Scientist: The target is the flagellar export chaperone FlgN, from Enterobacterales.

Target sequence: MDKLYPILTQMKTSLDELEAIMIEEVNQLNRAQINPVSLQVLADNKNQLLTTIQYYDDMRRQQEQHSATQAPYPGHGKLFSSWQQVNEKVRNTKALNQQVESLLQSHMKKNQHIQKAIDHVGRSSSLYGPAGESSQVSGGHKYNISI

Starting nanobody sequence: QVQLQESGGGLVQAGGSLRLSCAASGNISRIPRVGWYRQAPGKERELVASIFRSGRTIYADSVKGRFTISRDNAKNTVYLQMNSLKPEDTAVYYCAALSRRSGGSLTGPEAFKQYWGQGTQVTVSS

Modelled complex:
Amino acid sequence: MDKLYPILTQMKTSLDELEAIMIEEVNQLNRAQINPVSLQVLADNKNQLLTTIQYYDDMRRQQEQHSATQAPYPGHGKLFSSWQQVNEKVRNTKALNQQVESLLQSHMKKNQHIQKAIDHVGRSSSLYGPAGESSQVSGGHKYNISI
Amino acid sequence: QVQLQESGGGLVQAGGSLRLSCAASGNISRIPRVGWYRQAPGKERELVASIFRSGRTIYADSVKGRFTISRDNAKNTVYLQMNSLKPEDTAVYYCAALSRRSGGSLTGPEAFKQYWGQGTQVTVSS
Repeated sequence: MDKLYPILTQMKTSLDELEAIMIEEVNQLNRAQINPVSLQVLADNKNQLLTTIQYYDDMRRQQEQHSATQAPYPGHGKLFSSWQQVNEKVRNTKALNQQVESLLQSHMKKNQHIQKAIDHVGRSSSLYGPAGESSQVSGGHKYNISI
Repeated sequence: QVQLQESGGGLVQAGGSLRLSCAASGNISRIPRVGWYRQAPGKERELVASIFRSGRTIYADSVKGRFTISRDNAKNTVYLQMNSLKPEDTAVYYCAALSRRSGGSLTGPEAFKQYWGQGTQVTVSS
């Protein structure tokens, strides 16, 4: 069954677009004055694309079971090469995501410092509100690409 | 290396229209993203619109519904149709192409380079 190569091709194309969106996220977050609406538009497009990539990754795993084959597809030169390209792009999107999350955390810390300097009342509990256990590191990423 | 040349700028009355063109030296069908940016005096350069290899488009909120980005692969050109122009749209408009660097160990933003055109002035009079 020759369905694996088209699936890998769609994954590569979608990952290319994801990379380009994340580069624009980095650009937007590096502006002196960030625009939250513009960031939300980018995030919405990124999330749609991540859903598309997950769909093709699921199709790939199903096709592997059906065809009794497995990544990295030894003995299949074109599939092996395509899989290595997918892996390279996944690594790069993870690196871009880490940079986006780091920039977001930096902006959130600046806002917290300004809020503390102004807020004279004992509202320190607001730092630890229902969603406020901001971990120092826990990754902060919402992406689980299982490749 | 990608070389880009903008054209189509000029002076126009508020409410009017202009069409910007960005001619590329390379094959734009292989470029992950081509975008239009603008910079008004005293402001940072900002994204106006992007078009991706897939045909997906993204617009700044300030231009959505008024501007349309499109691509003609046969002419190796990206266009920005600007309708219902406002004085606030006055800026130098730049075309930019995002290209992937060769080199297997680069990650993050360093895996890419953005190439810029020279810019074309758009002036919208009230």

Colleague: The structures, and every gain, loss or lack of change in binding, are computational estimates rather than measurements.

Scientist: Numbering sequentially along each chain, what happens with the nanobody substitutions Pro32Val, Val34Met, Thr107Pro and Gln114Asp together?

Colleague: They are expected to enhance affinity, and this variant becomes the reference. In CDR1, Val32 rests against the target's Asp16, where proline had no stable contact, while position 34 stays out of contact. In CDR3, Pro107 grazes the target's Asn92 and Ala95 as threonine did, and Asp114 gives up a faint contact with the target's Asn27. The new Val32 contact may help, but no single substitution can take the credit.

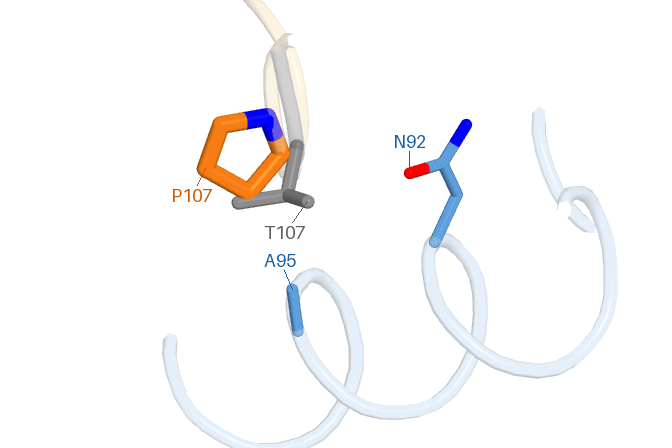
Thr107Pro beside the target's Asn92 and Ala95, with the old side chain in gray, the new one in orange and target residues in blue. In every panel, a dashed line is a polar contact in that particular model; the description keeps to bonds found in a majority of the models.

Scientist: What does Arg53Pro do in CDR2?

Colleague: It is predicted to bind far worse than the reference. Arg53 forms a salt bridge with the target's Asp16, and proline makes no lasting contact. The lost charge pair probably matters, though proline also restricts the backbone and could distort the loop.

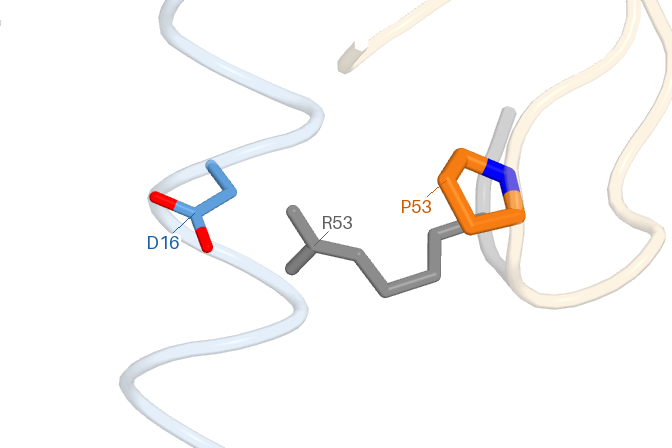
Arg53Pro and the target's Asp16.

Scientist: And Phe52Met, next door?

Colleague: Predicted affinity is about the same, so the reference keeps Phe52. Both side chains lie against the target's Glu17, Ala20 and Ile21, and the nanobody's Arg56 adds some packing with Glu17. A flexible nonpolar chain apparently covers this helical patch about as well as a ring.

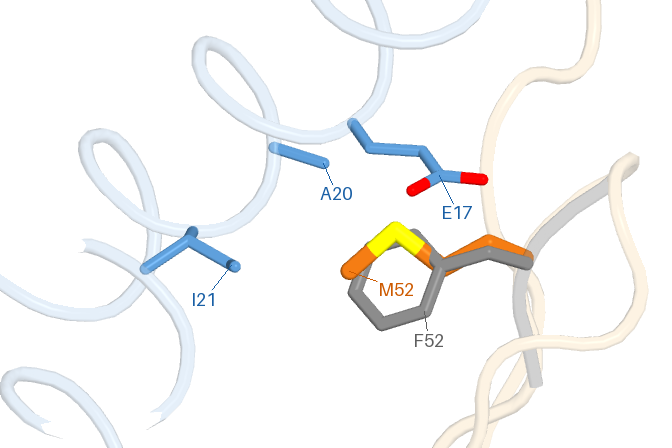
Phe52Met with the target's Glu17, Ala20 and Ile21.

Scientist: How does Arg56Ser fare, also in CDR2?

Colleague: The calculation strongly disfavors it. Arg56 makes a salt bridge with the target's Glu17, hydrogen bonds to its Asn45 and Gln48, and lies against its Leu49. Serine offers only a hydrogen bond to Glu17, and is presumably too short to span these separate stretches of helix.

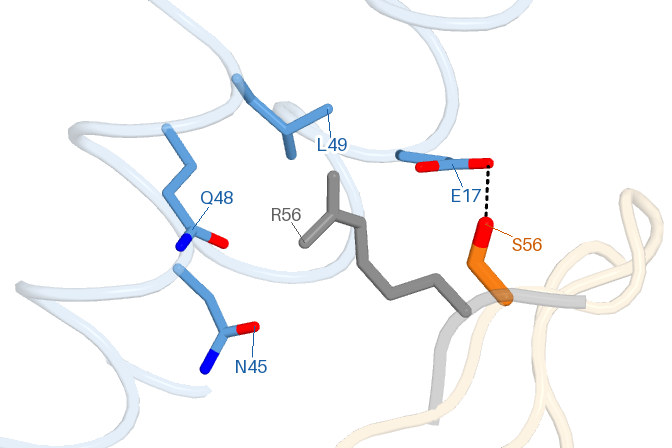
Arg56Ser with the target's Glu17, Asn45, Gln48 and Leu49.

Scientist: What about Arg33Thr in CDR1?

Colleague: A large reduction in affinity is expected. In the reference, Arg33 only brushes the target's Ala20 and Glu24, and threonine brushes Ala20 alone. Elsewhere, the nanobody's Val32 loses the target's Asp16 and its Glu44 loses the target's Ala32, although Arg56 gains packing with Glu17. The direct change is too small to explain the result, so position 33 may influence how the surrounding nanobody surface sits.

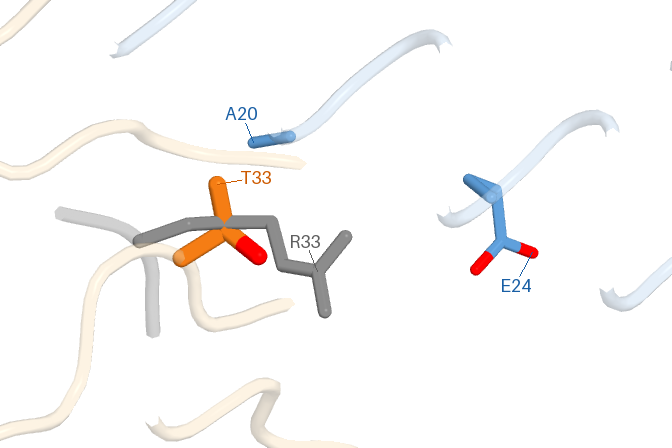
Arg33Thr near the target's Ala20 and Glu24.

Scientist: Suppose Arg56Gln, Leu98Tyr, Gly104His and Gly108Lys are combined.

Colleague: That variant is predicted to bind far worse, and it cannot be placed reliably on the target, so its contacts are unknown. Glutamine lacks the charge Arg56 uses with the target's Glu17. In CDR3, tyrosine is bulkier than Leu98, which fits against the target's Ala20 and Ile23. Gly104 has no stable contact, while Gly108 skims the target's Asn92, Ala95 and Leu96, where lysine might be crowded. Any of these could contribute.

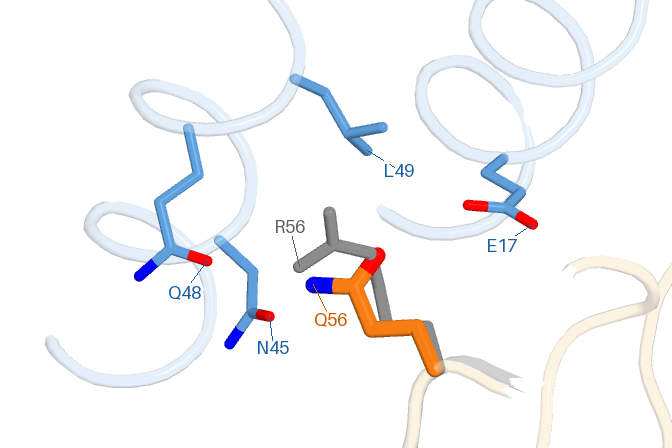
Arg56Gln, laid onto the reference pose, with the target's Glu17, Asn45, Gln48 and Leu49.

Scientist: How about Val32Gly, Arg33Glu, Tyr59Trp and Ser105Thr?

Colleague: Together they are expected to reduce affinity sharply, again with no trustworthy bound arrangement. Glycine removes the side chain that meets the target's Asp16, and Glu33 could bring negative charge near the target's Glu24. Tyr59 in CDR2 and Ser105 in CDR3 have only glancing contacts, with the target's Val41 and Glu88 respectively. Charge repulsion is plausible, but it isn't isolated here.

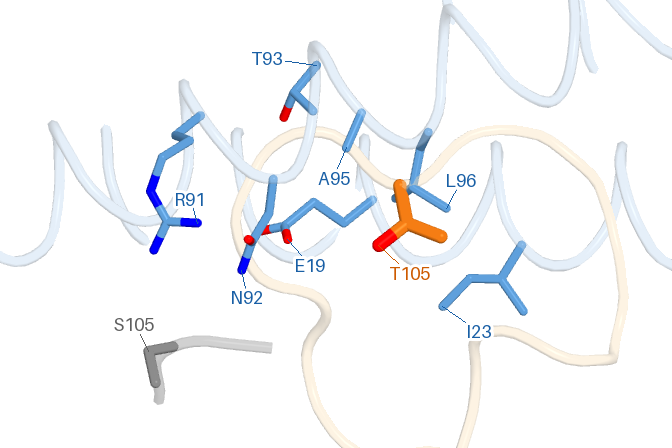
Ser105Thr, laid onto the reference pose, with target residues including Arg91, Asn92, Ala95 and Leu96.

Scientist: And Arg100Pro, Leu106Ser, Pro107Ser and Asp114Arg, all in CDR3?

Colleague: This set is heavily disfavored by the calculation, and its position on the target is uncertain. Arg100 forms salt bridges with the target's Asp16 and Glu19, despite the like charge of the target's Lys89 nearby, and proline cannot replace them. Leu106 and Pro107 lightly touch the target's Asn92, and Asp114 has no lasting partner. Losing Arg100 is a reasonable suspect, though the loop's shape could also change.

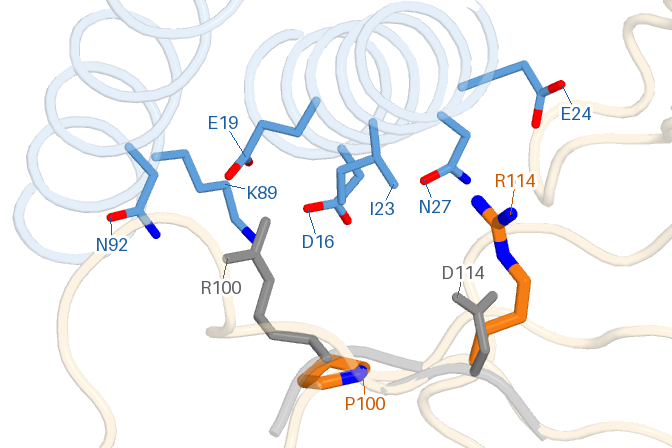
Arg100Pro and Asp114Arg, laid onto the reference pose, with target residues including Asp16, Glu19, Glu24 and Asn27.

Scientist: What comes of Arg33Glu, Ser54Asp, Gly104Pro and Pro109Ala?

Colleague: Predicted binding is much worse, with no dependable model of the complex. Ser54 in CDR2 hydrogen bonds to the target's Glu17, so aspartate there, like glutamate at 33, would add negative charge facing an acidic helix. Alanine shrinks Pro109, which sits against the target's Leu96 and Gln99, and proline at 104 could stiffen CDR3. These effects can't be separated.

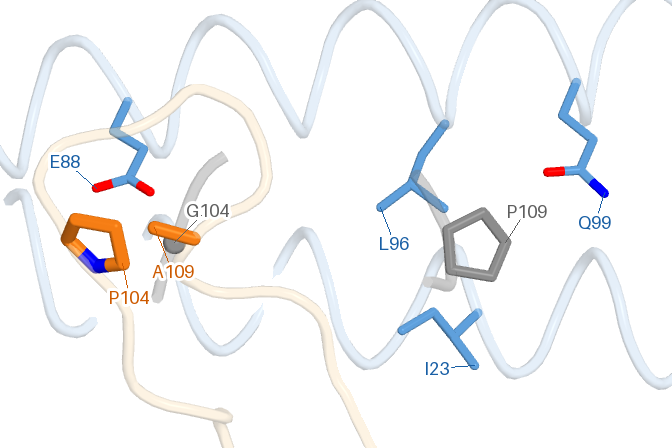
Pro109Ala and Gly104Pro, laid onto the reference pose, with the target's Ile23, Glu88, Leu96 and Gln99.

Scientist: What does Phe112Ile do alone in CDR3?

Colleague: It is expected to reduce affinity greatly. Phe112 lies against the target's Glu19 and Ile23, whereas the isoleucine variant has no reliable placement. Being nonpolar seems insufficient here: the broad ring may cover the helix, or support the loop, in a way that a shorter, branched side chain cannot.

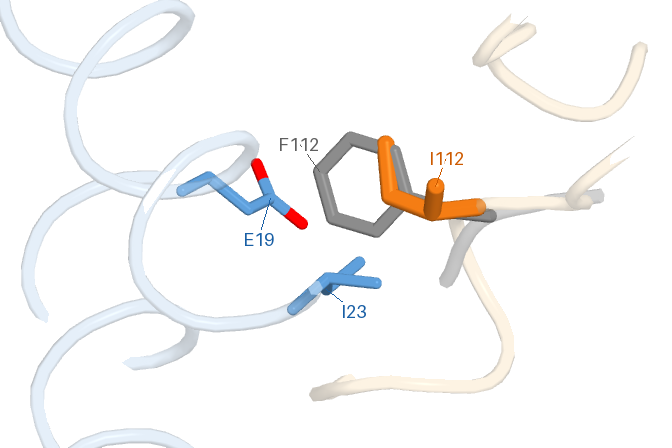
Phe112Ile with the target's Glu19 and Ile23.

Scientist: And Arg56Lys?

Colleague: It is predicted to bind far worse, and the model leaves its binding position unresolved. Lysine keeps the positive charge, but arginine's flat guanidinium group can donate hydrogen bonds in several directions, here to the target's Glu17, Asn45 and Gln48. Taken with the serine result, this suggests that reach and geometry matter beyond charge alone.

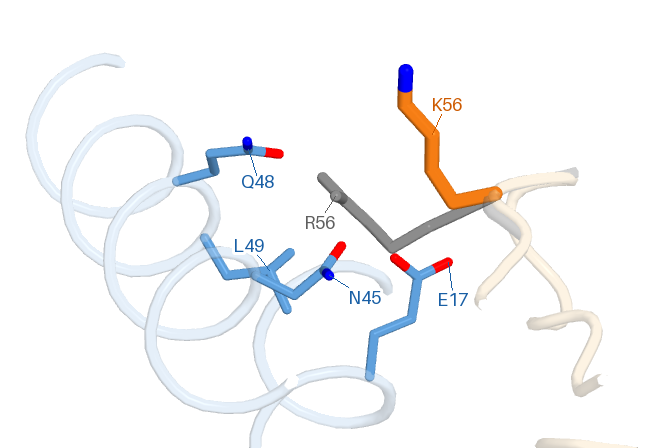
Arg56Lys, laid onto the reference pose, with the target's Glu17, Asn45, Gln48 and Leu49.

Scientist: What is the outcome for Phe52Tyr?

Colleague: The calculation disfavors it by a wide margin. Tyrosine still meets the target's Glu17, Ala20 and Ile21, but the nanobody shifts and its Arg56 loses the hydrogen bond to the target's Asn45. Since methionine is tolerated, the added hydroxyl may be too polar or too protruding for this spot.

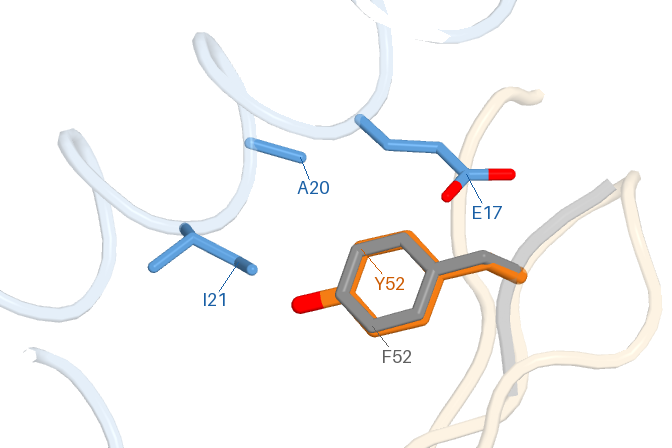
Phe52Tyr with the target's Glu17, Ala20 and Ile21.

Scientist: How do Arg53Tyr, Ile58Tyr, Pro107Leu and Phe112Gln do together?

Colleague: Expected affinity falls steeply, and no credible bound structure emerges. Tyr53 cannot form Arg53's salt bridge with the target's Asp16. Tyr58 enlarges a CDR2 side chain fitted against the target's Ile21, Leu42 and Asn45, and Leu107 replaces a proline that only skims the target. Gln112 removes the ring that isoleucine also failed to replace, which might suffice, though the others may contribute.

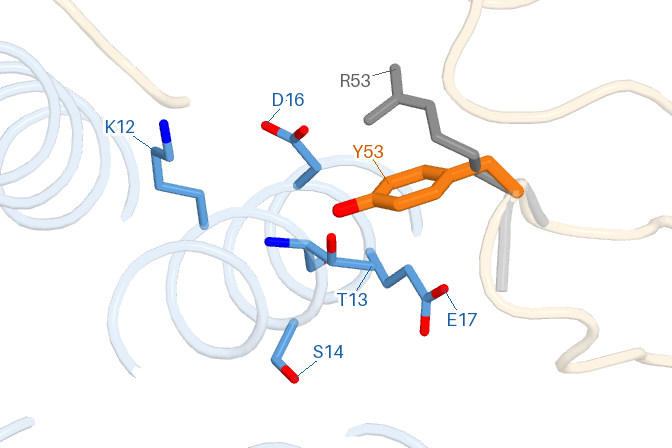
Arg53Tyr, laid onto the reference pose, with target residues including Thr13, Asp16 and Glu17.

Scientist: What about Arg33Leu?

Colleague: It is predicted to bind better, and becomes the new reference. Arginine's faint contacts with the target's Ala20 and Glu24 disappear, and leucine makes no stable ones. Instead, the nanobody shifts. Its framework Tyr37 gains a hydrogen bond to the target's Gln28, while its Leu47 gains a backbone hydrogen bond to the target's Ser38 and packing with Val41. In exchange, the nanobody's Val32, Tyr37 and Glu44 lose packing with the target's Asp16, Glu24 and Arg31, respectively.

The benefit therefore seems indirect. Threonine also removes the charge yet fares poorly, so leucine's particular size and shape may be what lets the framework settle.

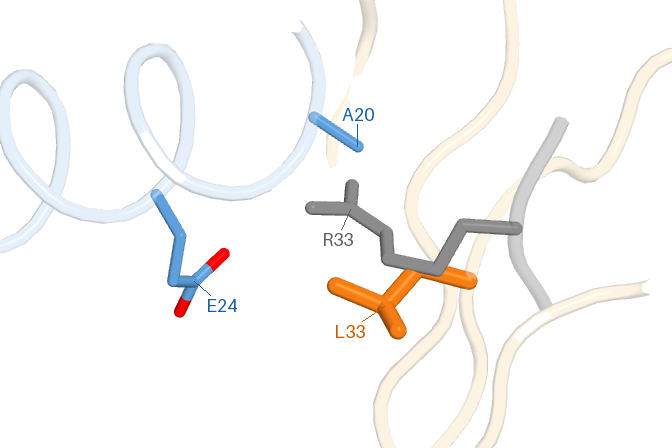
Arg33Leu near the target's Ala20 and Glu24.

Scientist: From there, what do Ile28Thr, Leu33Phe, Arg53Ser and Ser99Ala do?

Colleague: They are expected to reduce affinity, so the reference stands. Phe33 now presses against the target's Ala20 and Glu24. Positions 28, 53 and 99 have no stable target contact before or after, as Arg53 no longer bridges to Asp16 in this reference. The nanobody's Phe52 gains the target's Ala20, its Arg56 bonds to the target's Gln48, and its Asp114 escapes the like charge of the target's Glu24. However, the framework contacts of Tyr37 with Gln28 and Leu47 with Val41 are lost. Those losses may outweigh the gains, but they can't be pinned on Phe33 alone.

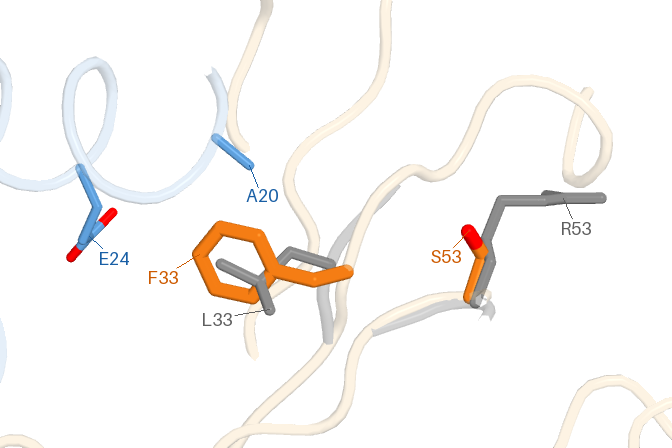
Leu33Phe and Arg53Ser, with the target's Ala20 and Glu24.

Scientist: And Phe52Leu?

Colleague: The calculation rates it about level with the reference, so Phe52 stays. Leucine keeps the contact with the target's Glu17 but loses Ile21, and the nanobody's Leu47 and Leu98 lose the target's Val41 and Ala20, respectively. Meanwhile, its Ser54 gains packing with Glu17, its Arg56 hydrogen bonds to the target's Asn45 and Gln48, and its Asp114 is no longer close to the target's Glu24. These changes appear to balance.

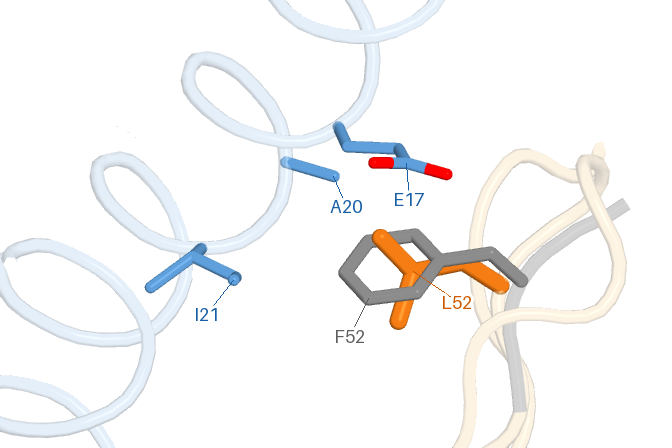
Phe52Leu with the target's Glu17, Ala20 and Ile21.

Scientist: Which design is best overall?

Colleague: The one carrying Pro32Val, Arg33Leu, Val34Met, Thr107Pro and Gln114Asp. It is predicted to bind far better than the starting nanobody, with a confidently modelled interface.

Final sequence: QVQLQESGGGLVQAGGSLRLSCAASGNISRIVLMGWYRQAPGKERELVASIFRSGRTIYADSVKGRFTISRDNAKNTVYLQMNSLKPEDTAVYYCAALSRRSGGSLPGPEAFKDYWGQGTQVTVSS

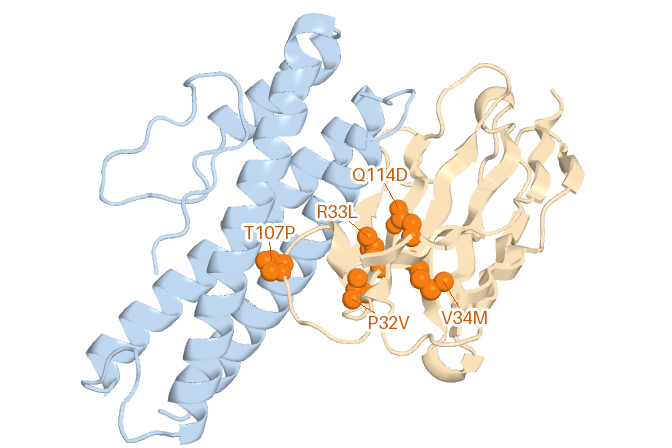
The whole final complex, with the target in pale blue, the nanobody in pale orange and side chains that differ from the start as orange spheres.

Scientist: So what does this target want from a binder?

Colleague: The predictions favor nonpolar side chains over the target's Ala20, Ile21 and Ile23, with polar or positive partners for the acidic residues alongside. In CDR2, that means phenylalanine, methionine or leucine at 52, Ile58 against the target's Ile21, and Ser54 and Arg56 at its Glu17. Arginine is preferred at 56, although in the final model it packs against Glu17 and Leu49 without the earlier salt bridge.

In CDR3, Leu98 and the Phe112 ring cover the target's Ile23, Arg100 pairs with its Glu19, and Pro109 reaches its Val26, Leu96 and Gln99. Of these, only position 112 is tested alone. The framework contributes too, with Tyr37 bonding to the target's Glu24 and Gln28, and Leu47 meeting its Ser38, Val41 and Leu42. Leucine at 33 is favored, apparently for the fit it allows elsewhere.

The predictions argue against threonine at 33, tyrosine at 52, proline at 53, serine or lysine at 56 and isoleucine at 112. More tentatively, since the evidence comes from combined substitutions, they discourage acidic side chains at 33 and 54, facing the target's acidic helix.